User: The target is a STAS/SEC14 domain-containing protein from Candidatus Lokiarchaeota, and the binder is a nanobody. Both chains are numbered sequentially.
Target sequence: MKRGNQYYSVEADQEKNRVHFVMQGTIPDVETISNFEPDWHTTVGELKSGFTILGDLSKCAPLPEDVEALNQQVQGWLMQQGCSKVAQLVGDLNVMSQVNSFAERSGMKNVLRAFNIRRTAEMWLDMK
Starting nanobody, the first reference: EVQLVESGGGLVQAGGSLRLSCVASGISVRTNMLAWYRQPPGNERDWVATILGDRTLYADSVKGRFTVSRDNAKNTLYLQMNSLEPEDTATYYCWDQDTLIWGQGTLVTVSS

Backbone model:
């Protein structure tokens, strides 16, 4: 079941043990996405530990500070729930390089990678 | 030090074939996620193909005409390009997803 609003969606894919996540547009504040946290909790509850995330942020404007903080809080919770890999779909090669450089510098390159091609992101997530 | 060096580009007539090479050092072509991209004159780099293990993916515009392969003993990635069209004219780049290193590129010009 797909959950969210005009700014985000989360959907469990039980066959692949994966969340399909979209964040898009210009999100004005946390009140606009008040169900973000419960939607993630419910969606992950349909999956098993070791689940992967395919996150499409390619059409998302920069987040306000409060929305970014909420997203970071949810990301921390996702790791505690057994998330194994996150593929972040981005709109251009410069953003891809920035995210991947961050993942490398922080020791997270086996857990977080950015892609500009959905099929290559899915190929990486399916590895193991 | 990681290095990727492309070669094999040149001028070819439409309908022709070329094989590009990407010789790698500092990484393994057997295990790394490797890709070919191309940059047509005056345009952005476009994805062409990716190889990981025994799996390959191709952009729709090249599927059936281009084939990625590798020679593990020579640590070399190949792009076999057949049935070339003028719109295939571009600088072709080898890219290693695991280290984020790009090659310097090799120019392919397809003339009518």
């Amino acid at each position: 079941m797909k959950r969210g609003n005009q700014y985000y969606s989360v959907e469990a894919d039980q066959e692949k043990n994966r969340v399909h996540f979209v964040m898009q547009g210009t999100i004005p504040d946390v009140e606009t996405i008040s169900n973000f946290e419960p939607d993630w909790h419910t969606t992950v509850g349909e999956l098993k530990s070791g689940f992967t995330i395919l996150g499409d942020l390619s059409k998302c404007a920069p987040l306000p500070e409060d929305v970014e903080a909420l997203n970071q809080q949810v990301q921390g919770w996702l790791m505690q729930q057994g998330c194994s890999k996150v593929a972040q779909l981005v709109g251009d090669l410069n953003v891809m390089s920035q995210v991947n450089s961050f993942a490398e510098r922080s020791g997270m390159k086996n857990v977080l990678r950015a892609f500009n091609i959905r099929r290559t992101a899915e190929m990486w997530l399916d590895m193991k | 030090e990681v290095q990727l060096v492309e070669s094999g580009g040149g001028l070819v007539q439409a309908g022709g074939s070329l094989r590009l090479s990407c010789v790698a050092s500092g990484i393994s072509v057997r295990t790394n996620m490797l890709a070919w991209y191309r940059q047509p004159p005056g345009n952005e780099r476009d994805w062409v193909a990716t190889i990981l293990g025994d799996r390959t993916l191709y952009a729709d515009s090249v599927k059936g005409r281009f084939t990625v392969s590798r020679d593990n003993a020579k640590n070399t990635l190949y792009l076999q390009m057949n049935s070339l069209e003028p719109e295939d004219t571009a600088t072709y780049y080898c890219w290693d997803q695991d280290t984020l290193i790009w090659g310097q590129g090799t120019l392919v010009t397809v003339s009518s």
The structures and effects discussed here are all computed by a structural model; they are likely, but no measurement has verified them. Step 1 makes the mutation R55Q, in CDR2. How does it fare?

Expert: It ranks lower than the reference, so Arg55 stays. In the reference, the binder's Arg55 lies against the target's Met123. Gln55 only grazes that methionine, although the binder's Met33 picks up a contact with it. A likely reason is size: glutamine is shorter than arginine and covers less of Met123.

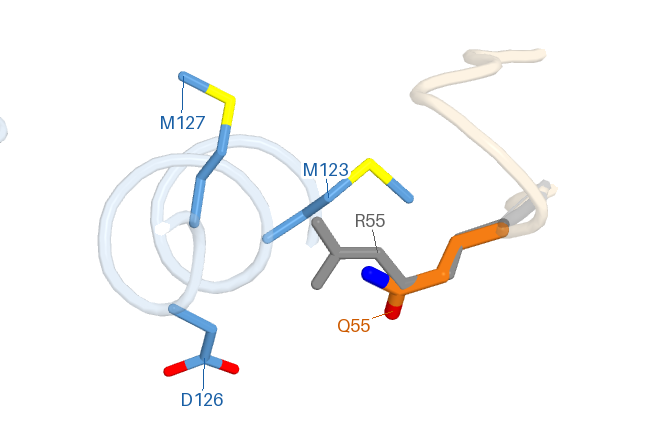
R55Q on the binder, with the old side chain in gray, the new one in orange and target residues Met123, Asp126 and Met127 in blue. The close-ups each come from a single predicted structure, whose polar contacts are dashed; the text goes by what most predictions agree on, which may be fewer bonds.

User: Step 2 goes back to the reference and makes L52F, also in CDR2. What does the larger, aromatic side chain do?

Expert: It is expected to help, and the design with Phe52 becomes the reference. Leu52 touches the target's Met123 and Met127; Phe52 keeps both and adds Trp124. Nearby, the binder's Arg55 now reaches Met127 and its Leu100 reaches Met96. The broader aromatic ring probably covers more of this greasy patch.

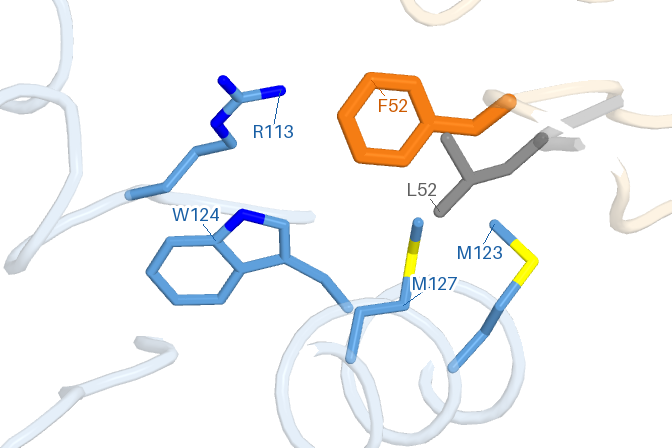
L52F on the binder, beside target residues Arg113, Met123, Trp124 and Met127.

User: Step 3 combines two mutations, F52L and R55G. What happens?

Expert: This pair scores far below the reference, and neither change is kept. Leu52 still meets the target's Met123, Trp124 and Met127, just as Phe52 does. Gly55, however, has no side chain to lay over Met123 and Met127, where Arg55 rests. In CDR3, the binder's Leu100 trades Met96 and Ser97 for the target's Asn100. The contacts point towards the loss at position 55, but the two mutations are not separated here.

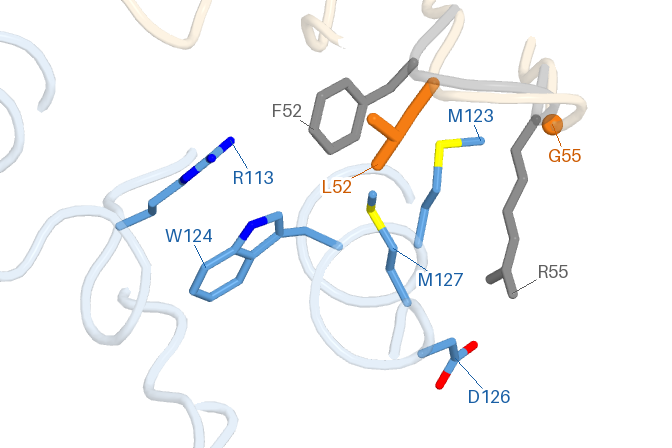
F52L and R55G on the binder, with target residues Arg113, Met123, Trp124, Asp126 and Met127.

User: Step 4 pairs R55S with Y58M, both in CDR2, on the Phe52 reference. Does the design gain or lose?

Expert: A large loss is predicted, so the reference stands. Ser55 hardly reaches the target's Met123 and gives up Met127. Met58 keeps the hydrogen bond that Tyr58 makes to the target's Arg119, which is possible because the binder's backbone makes it. The binder's Leu100 also loses Met96. Serine is small and polar, a poor substitute for arginine's long chain over methionines, though Y58M may share the blame.

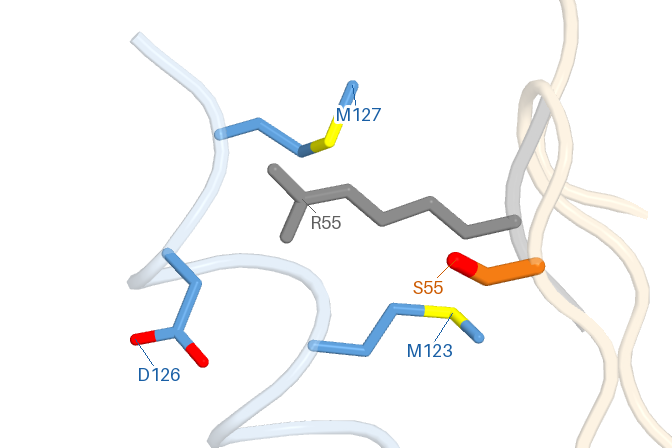
R55S on the binder, near target residues Met123, Asp126 and Met127.

User: Step 5 makes three mutations at once: L57G and Y58L in CDR2, and L100Y in CDR3. Where does that land?

Expert: Level with the reference, which is therefore left unchanged. Leu57 packs against the target's Arg119, Thr120 and Met123, and Gly57 gives most of that up. Leu58 loses the backbone hydrogen bond to Arg119, but the binder's Thr56 forms one instead. Tyr100 swaps Met96 for the target's Asn100, which it both packs against and hydrogen-bonds, while the binder's Gln97 lets go of Ala114 and Phe115. Gains and losses seem to offset each other, and no single mutation can be judged.

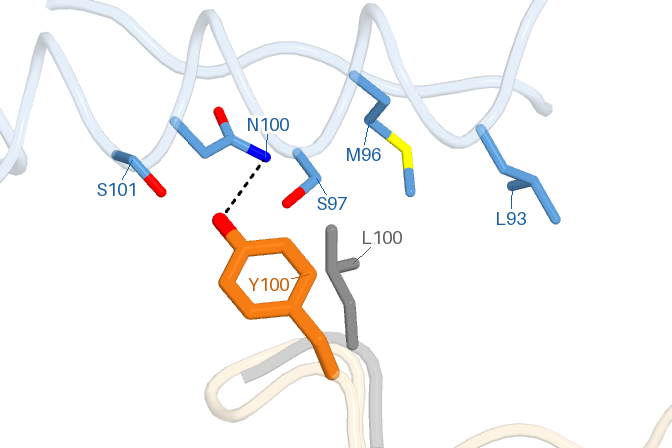
L100Y on the binder, with target residues Leu93, Met96, Ser97, Asn100 and Ser101.

User: Step 6 tries G53E in CDR2 together with L100A in CDR3. What is the verdict?

Expert: The double mutant ranks higher, so Glu53 and Ala100 join Phe52 in the reference. Gly53 has no lasting contact with the target, whereas Glu53 rests on Met127. Ala100 gives up Met96 but sits against the target's Ser97, Asn100 and Ser101. Around it, the binder's Arg45 gains Leu93 and its Trp102 hydrogen-bonds to Ser97. The smaller alanine may let CDR3 settle closer to this helix, but the credit belongs to the pair.

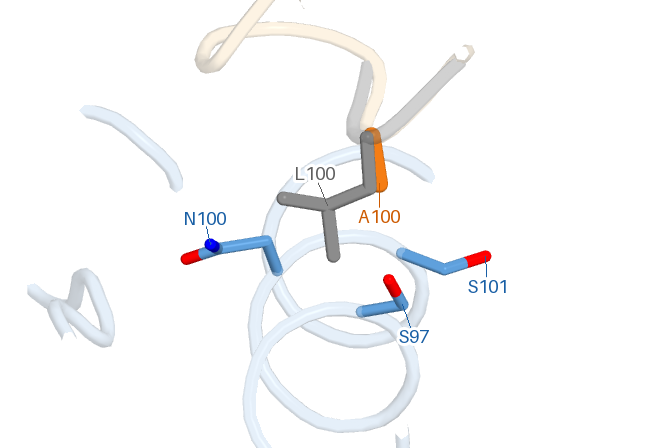
L100A, with the old binder laid onto the new pose, beside target residues Ser97, Asn100 and Ser101.

User: Step 7 changes that alanine alone, A100V. Is a slightly bigger side chain any different?

Expert: No real change is predicted, and Ala100 remains. Val100 touches the target's Leu93, Met96 and Ser97 instead of Ser97, Asn100 and Ser101. The binder's Gln97 gains Met96 and a backbone hydrogen bond to Asn100. Against that, Arg45 loses Leu93, Trp47 loses Thr120 and Trp102 loses its hydrogen bond to Ser97. The exchange looks roughly even.

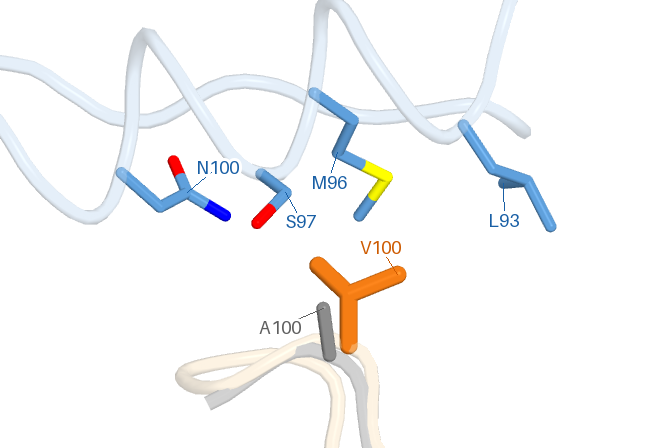
A100V, with the old binder laid onto the new pose, near target residues Leu93, Met96, Ser97 and Asn100.

User: Step 8 puts F52D and A100Y into the reference together. How does that compare?

Expert: Far worse: the pair is predicted to bind much more weakly, and both mutations are dropped. Asp52 keeps Met123 but loses Met127, which the binder's Glu53 loses too. Tyr100 moves to the target's Asn100 and Glu104, leaving Ser97 and Ser101. A charged aspartate is probably a poor partner for methionines, though the tyrosine may contribute to the drop.

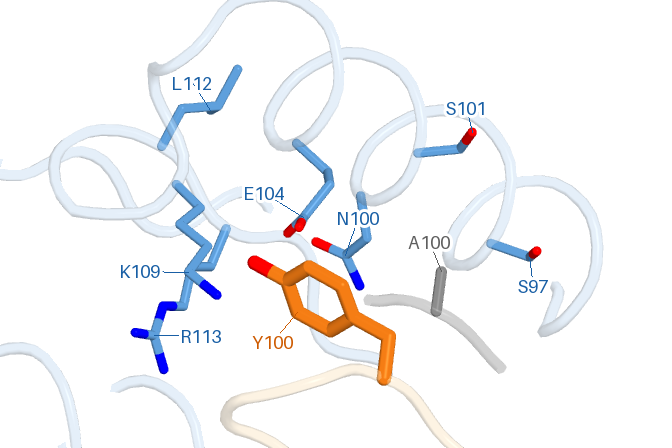
A100Y on the binder, with target residues Ser97, Asn100, Ser101, Glu104, Lys109, Leu112 and Arg113.

User: Step 9 is a single CDR3 mutation, W95L. Does the tryptophan matter?

Expert: Hardly, by this prediction: the variant scores about the same, and Trp95 stays. Trp95 packs on the target's Met96, which Leu95 only brushes. The binder's Tyr37 gains Leu93, while Arg55 loses Met127 and Asp98 loses a salt bridge with Lys109. The contacts alone would suggest a small loss, so they do not fully explain the tie.

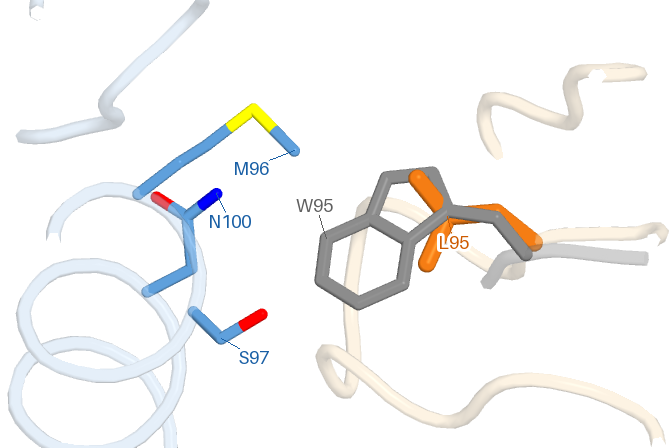
W95L on the binder, beside target residues Met96, Ser97 and Asn100.

User: Step 10 makes three mutations: F52L and R55D in CDR2, and T99N in CDR3. What comes of them?

Expert: The triple mutant scores above the reference and replaces it, now carrying Leu52, Glu53, Asp55, Asn99 and Ala100. Leu52 holds the same Met123 and Met127 as Phe52. Asp55 barely meets Met123, and Asn99 only skims the target's Glu104 and Lys109, where Thr99 packs on Glu104. The gains lie elsewhere: the binder's Met33 reaches Thr120, Tyr37 reaches Leu93 and Trp95 reaches Asn100, although Asp98 loses its salt bridge with Lys109. The contacts at the mutated positions do not explain the improvement, and it cannot be assigned to any one of them.

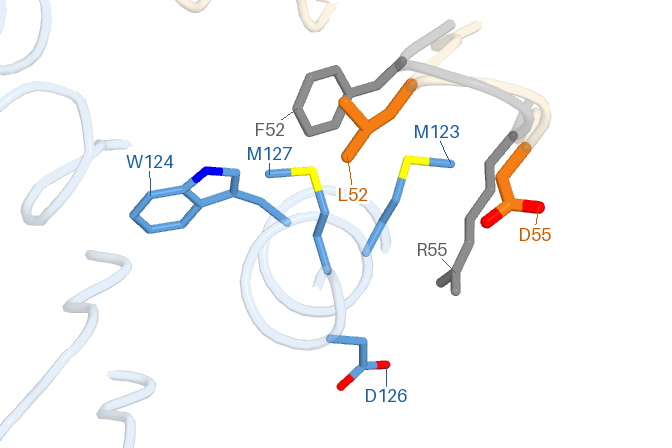
F52L and R55D on the binder, with target residues Met123, Trp124, Asp126 and Met127.

User: Step 11 changes three loops at once: M33I in CDR1, L52N in CDR2 and D98G in CDR3. What is the effect?

Expert: It is expected to hurt badly, and none of the three is adopted. Ile33 keeps the target's Met123 and Trp124 but leaves Phe115 and Thr120. Asn52 loses Met127. Gly98 cannot carry the charge that gives Asp98 its salt bridge with the target's Arg113, a plausible part of the loss. The binder's Trp47 also lets go of Arg119 and Thr120. The share of each mutation is unknown.

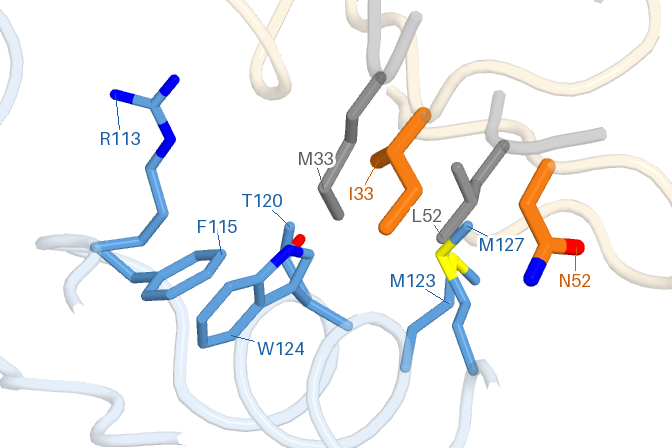
M33I and L52N on the binder, near target residues Arg113, Phe115, Thr120, Met123, Trp124 and Met127.

User: Step 12 returns to the reference and makes M33F, D55L and L57Y. Can it take the extra bulk?

Expert: The prediction says no, by a wide margin, so the reference holds. In it, Met33 touches the target's Phe115, Thr120, Met123 and Trp124, and Leu57 touches Arg119, Thr120 and Met123. For the variant, the model finds no placement it trusts, so there are no new contacts to read. Added size at 33 and 57 may crowd the interface, but the mutations are not separated.

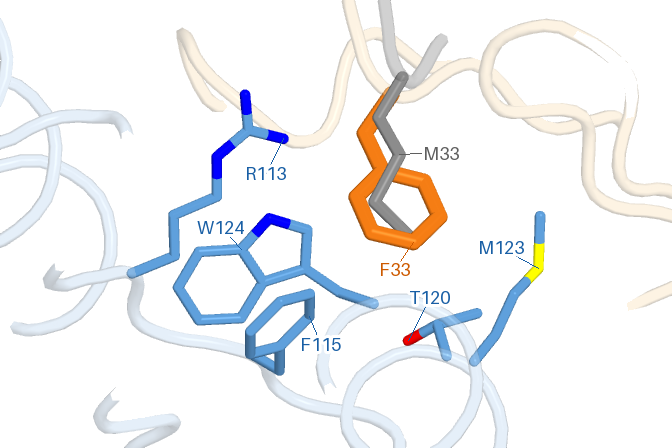
M33F on the binder, with target residues Arg113, Phe115, Thr120, Met123 and Trp124.

User: Step 13 goes the other way at position 33, with M33A, and adds L57I. Is that any better?

Expert: It also ranks far below the reference, and Met33 and Leu57 remain. Again the placement is too uncertain to compare contacts. Alanine is much shorter than methionine and would probably fill less of the space beside Phe115 and Trp124. Whether L57I adds to the damage is not shown.

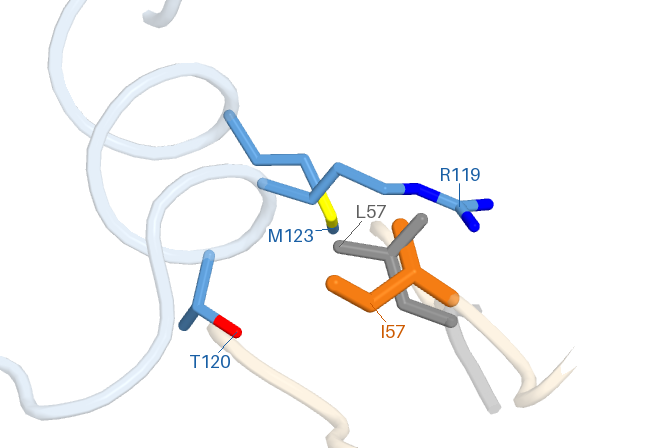
L57I on the binder, beside target residues Arg119, Thr120 and Met123.

User: Step 14 tests L57Y by itself. What does it do alone?

Expert: On its own it brings a large predicted loss, and Leu57 is retained. The model is once more unsure where the binder sits. Since this is the only mutation, the drop belongs to it: tyrosine is bulkier than leucine and carries a polar hydroxyl, so it may fit poorly against Arg119, Thr120 and Met123.

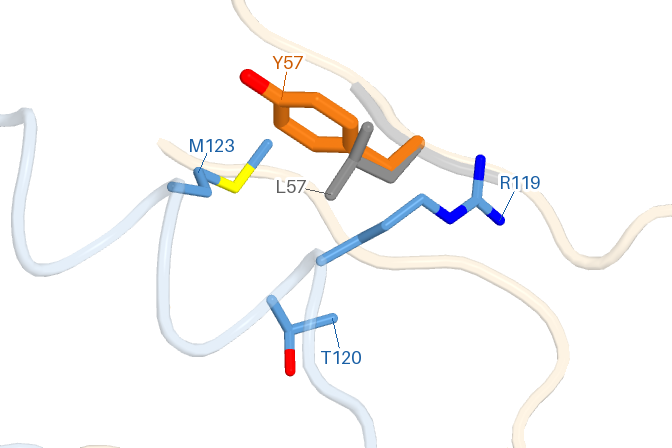
L57Y, laid onto the earlier design's pose, with target residues Arg119, Thr120 and Met123.

User: Step 15 pairs L52I with Y58N in CDR2. How does the reference respond?

Expert: The pair falls far below it and is rejected. Ile52 still meets the target's Met123 and Met127. Asn58 merely grazes Arg119, without the backbone hydrogen bond Tyr58 has. The binder's Met33 also loses Met123, Tyr37 loses its packing on Asn116, and Trp47 loses Arg119. The missing hydrogen bond may be part of the cause, but L52I cannot be cleared.

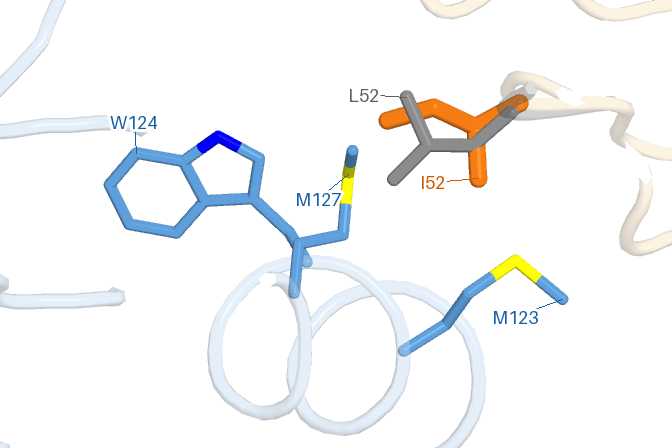
L52I on the binder, near target residues Met123, Trp124 and Met127.

User: Step 16 is D55S alone. Does the aspartate earn its place?

Expert: It appears to, since the serine variant ranks lower and Asp55 stays. Both side chains scarcely touch Met123, so direct contact does not explain the result. The differences are in CDR3: the binder's Trp95 loses Asn100, and its Gln97 loses a hydrogen bond to Asn100 and its packing on Arg113. How position 55 affects them is unclear.

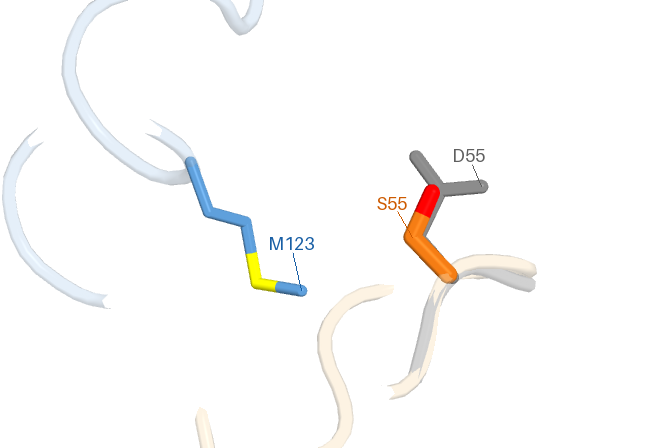
D55S on the binder, with target residue Met123.

User: Which design is the overall best, and what does this target want from a binder?

Expert: The best is the reference set at step 10, which differs from the start by G53E, R55D, T99N and L100A and ranks far above it.
Final sequence: EVQLVESGGGLVQAGGSLRLSCVASGISVRTNMLAWYRQPPGNERDWVATILEDDTLYADSVKGRFTVSRDNAKNTLYLQMNSLEPEDTATYYCWDQDNAIWGQGTLVTVSS

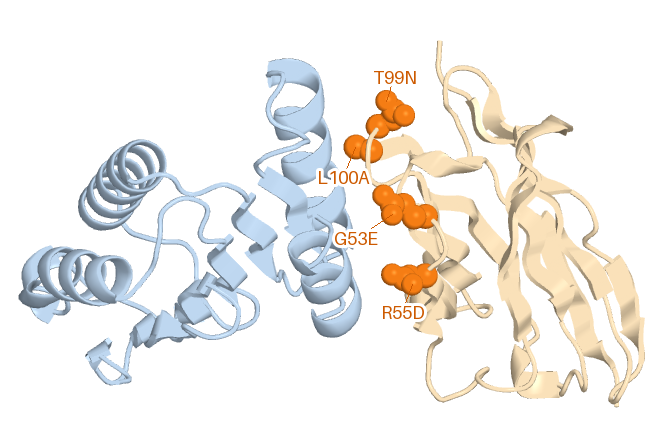
The whole final complex, with the target in pale blue, the binder in pale orange and the side chains that differ from the start as orange spheres.

The predictions favor a greasy centre edged by polar and charged contacts. At position 33, they favor methionine, which meets Phe115, Thr120, Met123 and Trp124; isoleucine, phenylalanine and alanine all go with large losses, though always alongside other mutations. At 57, leucine is the safer choice: tyrosine alone is strongly disfavored, while glycine passes once in a triple mutant. At 52, leucine or phenylalanine suits the methionines, and polar asparagine or charged aspartate is best avoided, with the caution that both are tried only in combination.

In CDR3, Asp98 is worth keeping for its salt bridge with Arg113, and Gln97 for its hydrogen bonds to Asn100 and the backbone of Ala114. Position 100 favors something small, alanine or valine, beside the helix; tyrosine there gives mixed results. Trp95 can become leucine at little predicted cost.

Position 55 favors aspartate over serine in the final setting, for reasons the contacts leave open. Tyr58 offers a backbone hydrogen bond to Arg119, but results there are mixed and never isolated, so it is prudent to leave it alone.